The target is a bacterial acylphosphatase.

Target sequence: MDDSQERQQWAQVHVRVDGRVQGVGFRWFTRERALTLGLTGYVRNLPDGAVETVAEGPTAALDEFVSHVHHGPPMSRVLSCQASTPVPPTGEYDDFDIRH

Starting binder sequence: SEEEEVEKIIEEFEKVQDKVVEAMENAKSLDELEKAKKLKNDLKKYRDKLLKVIAENKKYEGEIYMLFDKGQDESNDAFDEQEAKLQ

Folding the sequences together gives this model.
Amino acid sequence: MDDSQERQQWAQVHVRVDGRVQGVGFRWFTRERALTLGLTGYVRNLPDGAVETVAEGPTAALDEFVSHVHHGPPMSRVLSCQASTPVPPTGEYDDFDIRH
Amino acid sequence: SEEEEVEKIIEEFEKVQDKVVEAMENAKSLDELEKAKKLKNDLKKYRDKLLKVIAENKKYEGEIYMLFDKGQDESNDAFDEQEAKLQ
Repeated sequence: MDDSQERQQWAQVHVRVDGRVQGVGFRWFTRERALTLGLTGYVRNLPDGAVETVAEGPTAALDEFVSHVHHGPPMSRVLSCQASTPVPPTGEYDDFDIRH
Repeated sequence: SEEEEVEKIIEEFEKVQDKVVEAMENAKSLDELEKAKKLKNDLKKYRDKLLKVIAENKKYEGEIYMLFDKGQDESNDAFDEQEAKLQ
């Protein structure tokens, strides 16, 4: 059995969420889900009413994270959740922040 | 009751949040504005208490995250508006 091959791959994903997603606790919901999954990155409100989040970590955790973001917090209504194709992680994030 | 205790913590959070916004609105220089921004550190105590409330009873999650989002937006808006005035 090869001892080096079955490591979880790390990636970065970029997610845009549209709908009733601002002013409903989405950023704090997203941050807490990311921290629970051990992800780094950020979340912020966009000027057009959407929420954007970038997360880095193991691909299995990222898949779970995107599922949480698609669901959203109790008072949200997610109409669209668009996740980018995963790309190599940059390593630039030490924590998961809510950005301006 | 539990609800009364949670309401009290929310009220204290809101008082500190209001003081942060007021300090930003009253800043007369970019240095004063940055000092006002540092007052946001006083929110951490109450935010941590409210996160513990969510951990013990998830029914509060929506209300408390909305409170945090609202406070974040108020601070960001006040900071941006005052920064533009002072530049």

Every structure and binding outcome here is computed rather than measured, with each verdict resting on a predicted interface.

## Variant 1: F68L

What does F68L, in the binder's third helix, do to the starting design?

Prediction: Affinity increases. Leucine rests against target W28, as phenylalanine does, so an aromatic ring appears unnecessary here, though the contacts do not explain the gain. This variant becomes the parent sequence, the best design so far, on which new substitutions are made and judged.

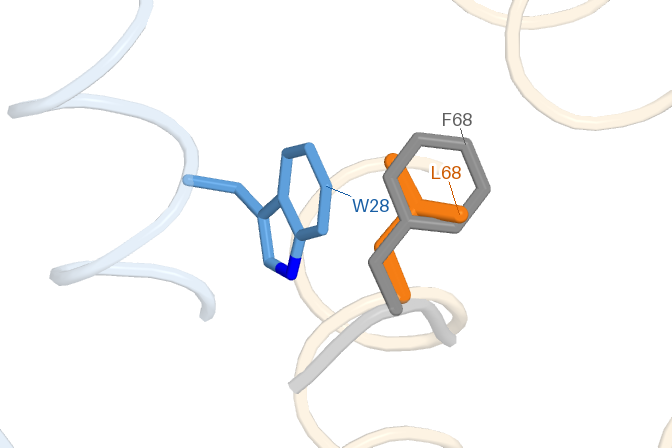
F68L beside target W28, with the old side chain in gray, the new one in orange and the target in blue. Throughout, dashed lines are the polar contacts of just the one model drawn; the text follows the consensus of the predictions, so the two can differ.

## Variant 2: D69A

How does the binder respond to D69A, one position along?

Prediction: Affinity decreases sharply. In the parent sequence, D69 forms a salt bridge with target R27 and hydrogen bonds to the backbone of target G25 and F26. Alanine's methyl group can do neither, and the variant has no reliable modelled placement on the target. The carboxylate probably acts as an anchor. D69 stays.

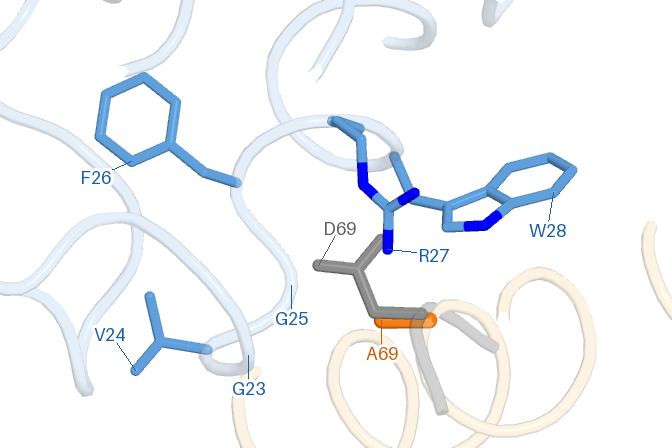
D69A with target residues G23 through W28.

## Variant 3: Q72I

Does the hydrophobic substitution Q72I, also in helix 3, make a difference?

Prediction: Affinity is essentially unchanged. Glutamine touches target I98, while isoleucine reaches both I98 and W28. The added nonpolar contact brings no clear benefit, so the parent sequence keeps Q72.

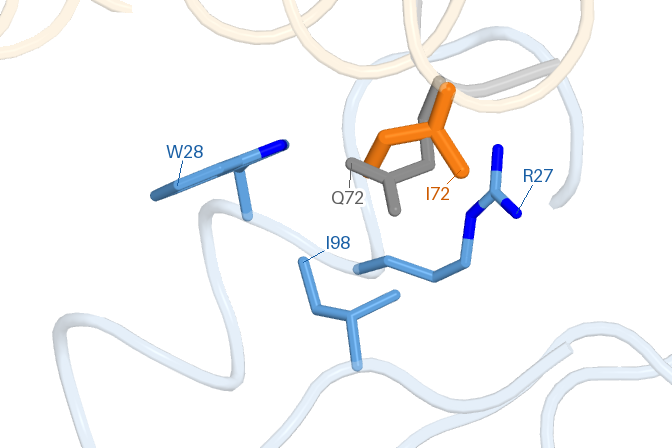
Q72I with target R27, W28 and I98.

## Variant 4: E61D

What follows from E61D, which shortens an acidic side chain in helix 3?

Prediction: A large decrease in affinity. Binder E61 forms a salt bridge with target R33 and lies against P74. Aspartate keeps the proline contact but loses the bridge. The charge is the same, so reach seems to matter, and E61 is retained.

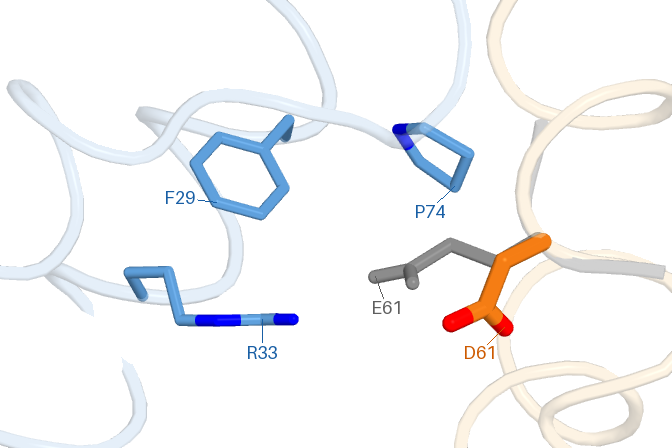
E61D with target F29, R33 and P74.

## Variant 5: E61W

How does a large aromatic side chain fare in E61W?

Prediction: Affinity decreases steeply. Tryptophan meets target F29, R33 and P74, but it has no negative charge to pair with the arginine. The broader contact apparently cannot replace the salt bridge, and the substitution is dropped.

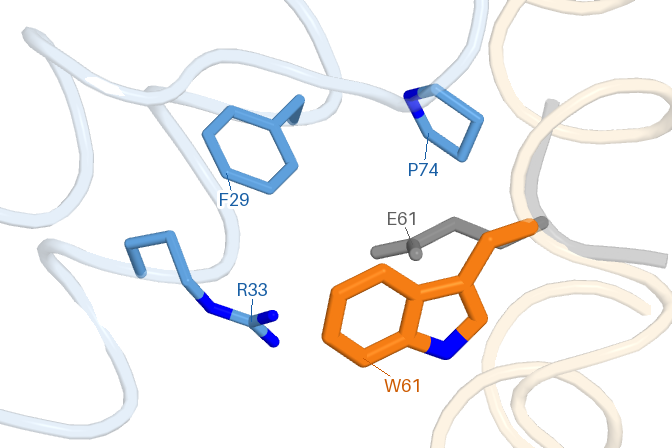
E61W with target F29, R33 and P74.

## Variant 6: E61A

What if E61A trims the same side chain to a methyl group?

Prediction: Affinity decreases, though less severely. Alanine loses the bridge to target R33 and only grazes P74, while binder Y65 loses contact with target E32. The missing bridge is again the likely cause, but the contacts do not show why alanine costs less than aspartate. The parent sequence stands.

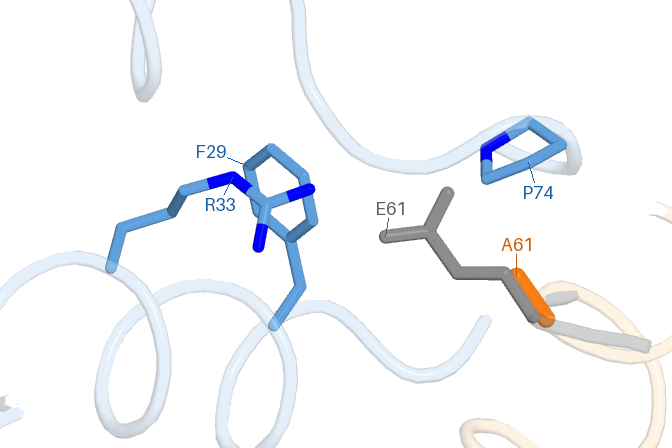
E61A with target F29, R33 and P74.

## Variant 7: Y65N

What is the effect of Y65N, a turn further along helix 3?

Prediction: Affinity decreases greatly. Binder Y65 nestles among target G25, W28, F29 and E32, whereas the asparagine variant yields no dependable model of the complex. A small polar amide probably cannot cover this partly aromatic surface as a ring does. Y65 remains.

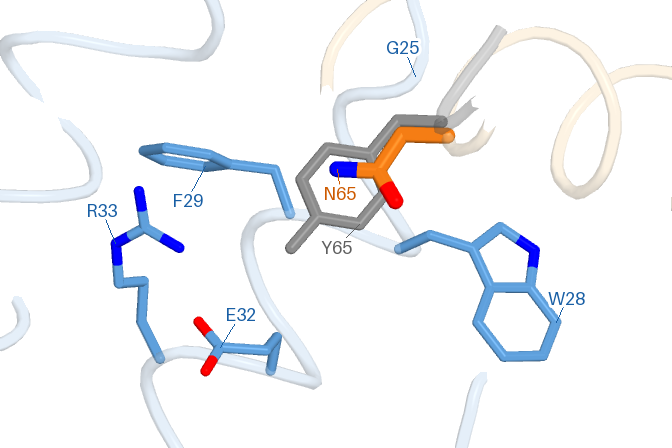
Y65N with target G25, W28, F29, E32 and R33.

## Variant 8: Q72D/N76D

What happens when Q72D/N76D adds two negative charges to helix 3?

Prediction: Affinity increases. Position 72 trades its contact with target I98 for a hydrogen bond to W28, whose ring NH is a natural partner for a carboxylate. D76 lies against target H100, as asparagine does. The new bond may help, as may extra negative charge near target R27, but neither substitution can be credited alone. Both enter the parent sequence.

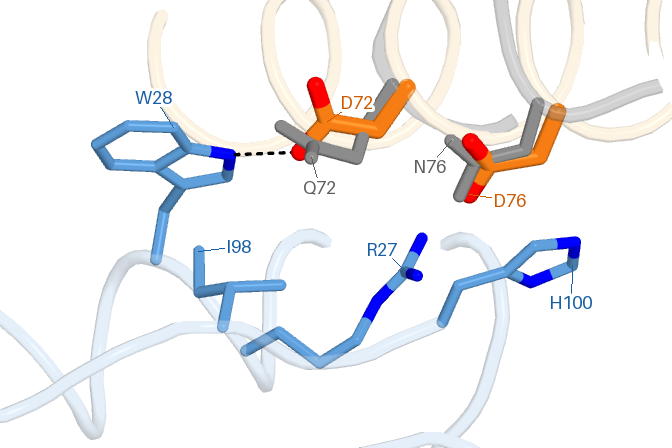
Q72D/N76D with target R27, W28, I98 and H100.

## Variant 9: D69R

How does the new parent sequence take the charge reversal D69R?

Prediction: There is a steep decrease in affinity, and no trustworthy bound arrangement emerges. Arginine plausibly repels target R27, and it cannot accept the backbone hydrogen bonds that aspartate receives from target G25 and F26. D69 is kept.

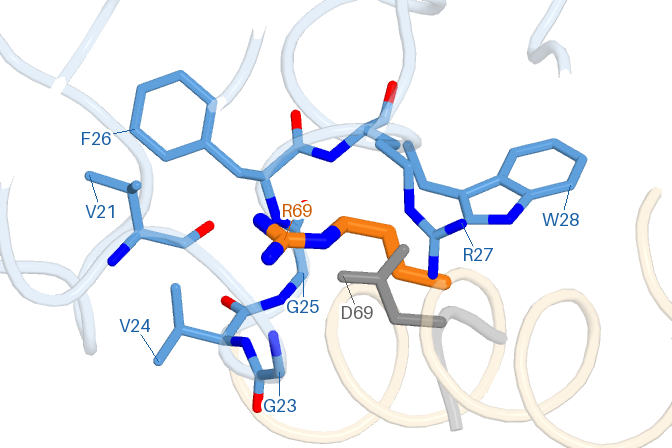
D69R laid onto the parent sequence's pose, with target V21 and G23 through W28.

## Variant 10: K40F/M66E

What comes of K40F/M66E, which alters helices 2 and 3 together?

Prediction: Affinity decreases. Neither lysine nor phenylalanine at binder position 40 touches the target consistently. M66 contacts target V24 and M75, but glutamate keeps only V24. Although binder L51 and D72 gain packing against target W28, a charge beside that hydrophobic pair may be costly. K40F could also contribute, and neither substitution is kept.

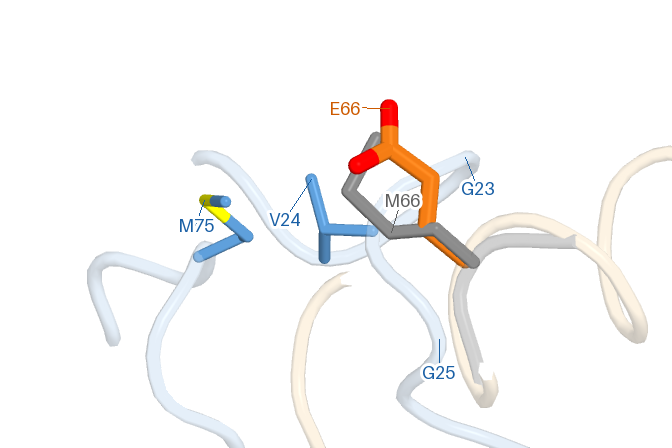
M66E with target G23, V24, G25 and M75.

## Variant 11: E61I/D76K

Where does E61I/D76K, replacing two acids in helix 3, leave the design?

Prediction: Affinity decreases substantially. I61 touches target P74 but cannot bridge to R33. K76 still meets target H100, while binder D80 loses its hydrogen bond to that histidine. Binder D69 also shifts, losing a hydrogen bond with target R27 and gaining one with W28. The lost salt bridge fits the earlier results at position 61, but lysine's share is unknown. The parent sequence is unchanged.

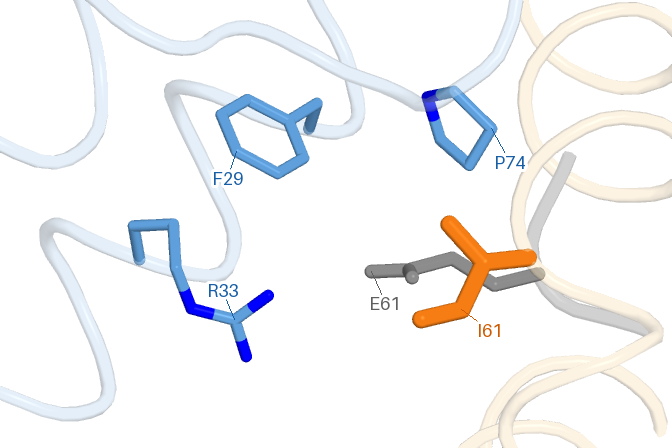
E61I with target F29, R33 and P74.

## Variant 12: M66I

What does a branched side chain do in M66I?

Prediction: Affinity increases. Isoleucine preserves methionine's contacts with target V24 and M75, and nearby binder D69 gains hydrogen bonds to the backbone of target R27 and W28. The stiffer hydrophobic side chain may seat the helix more favorably against this part of the target. M66I joins the parent sequence.

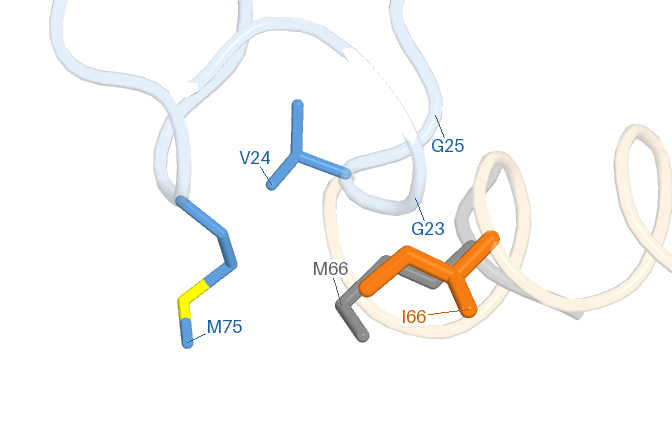
M66I with target G23, V24, G25 and M75.

## Variant 13: I66S

How does I66S, with a small polar side chain, compare?

Prediction: Affinity decreases. Where isoleucine sits against target V24 and M75, serine only brushes those residues and G23 and G25. This suggests that the position needs nonpolar bulk, so I66 stays.

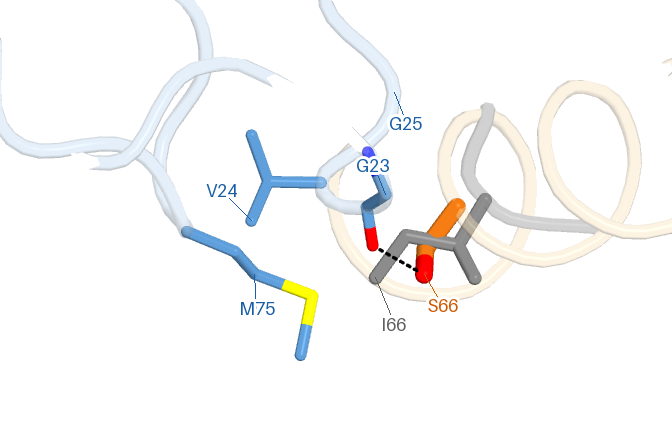
I66S with target G23, V24, G25 and M75.

## Variant 14: E61F

What does phenylalanine bring in E61F?

Prediction: Affinity decreases sharply. The ring keeps contact with target P74, and binder D72 gains packing against target W28, but the R33 salt bridge disappears. Every replacement for E61 so far shares that loss, making it the likeliest explanation. Glutamate is retained.

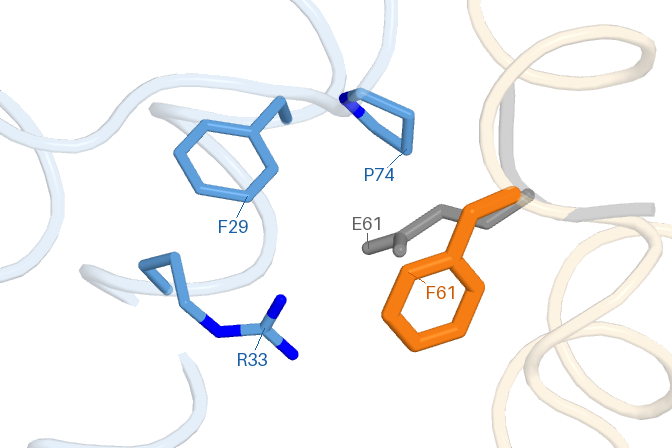
E61F with target F29, R33 and P74.

## Variant 15: L51V

What changes with L51V, in the binder's second helix?

Prediction: A decrease in affinity. Leucine spans target W28 and E32, while the shorter valine reaches only E32. Leaving the tryptophan less covered probably accounts for the result, and L51 remains.

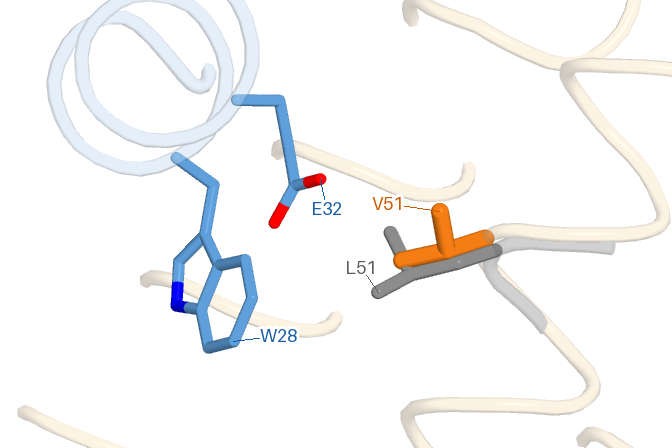
L51V with target W28 and E32.

## Variant 16: D69S

What is the result of placing a hydroxyl group in helix 3 with D69S?

Prediction: Affinity decreases. Binder D69 now forms hydrogen bonds to the backbone of target F26, R27 and W28, along with its R27 salt bridge. Serine makes only glancing contact with G25, R27 and W28. It costs less than alanine or arginine did in earlier parent sequences, but none seems able to replace the carboxylate. D69 stays.

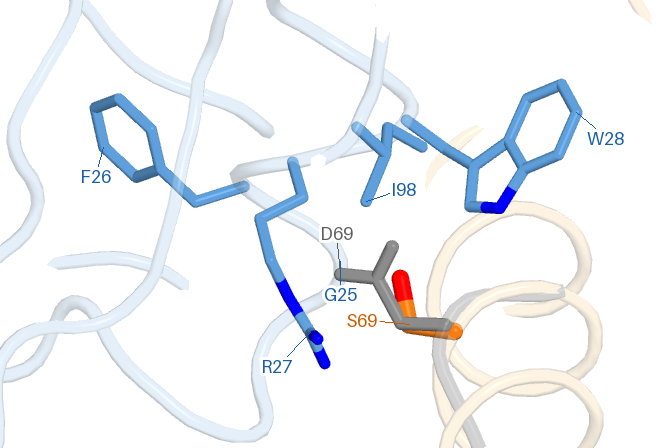
D69S with target G25, F26, R27, W28 and I98.

## What the target wants

The best design overall is variant 12, carrying M66I/F68L/Q72D/N76D. Its modelled interface is confident, and its predicted affinity is far above that of the starting design.

Final binder sequence: SEEEEVEKIIEEFEKVQDKVVEAMENAKSLDELEKAKKLKNDLKKYRDKLLKVIAENKKYEGEIYILLDKGDDESDDAFDEQEAKLQ

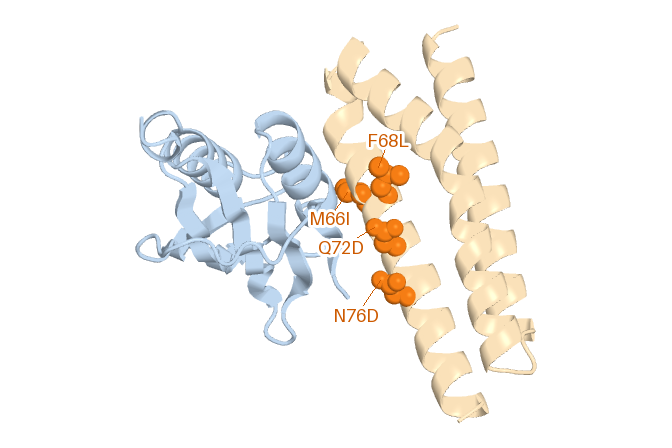
The final complex, with the target in pale blue, the binder in pale orange and side chains that differ from the start as orange spheres.

The predictions favor two precisely placed acids on binder helix 3. Aspartate at 69 engages target R27 and the surrounding backbone, while glutamate at 61 has the length to reach target R33.

Between them, the models favor tyrosine at binder position 65, against target W28 and F29, and a hydrophobic side chain at 66, against target V24 and M75, with isoleucine the best tried. Leucines at binder positions 51 and 68 cover target W28. Aspartates at 72 and 76, beside target W28 and H100, are favored as a pair. Binder R47, D73 and D80 contact target W28, R27 and H100 respectively, but their importance is untested.

The predictions argue against removing or reversing the charge at binder position 69, shortening the acid at 61 or trading it for a nonpolar group, shrinking position 51, and putting small polar side chains at 65 or 66.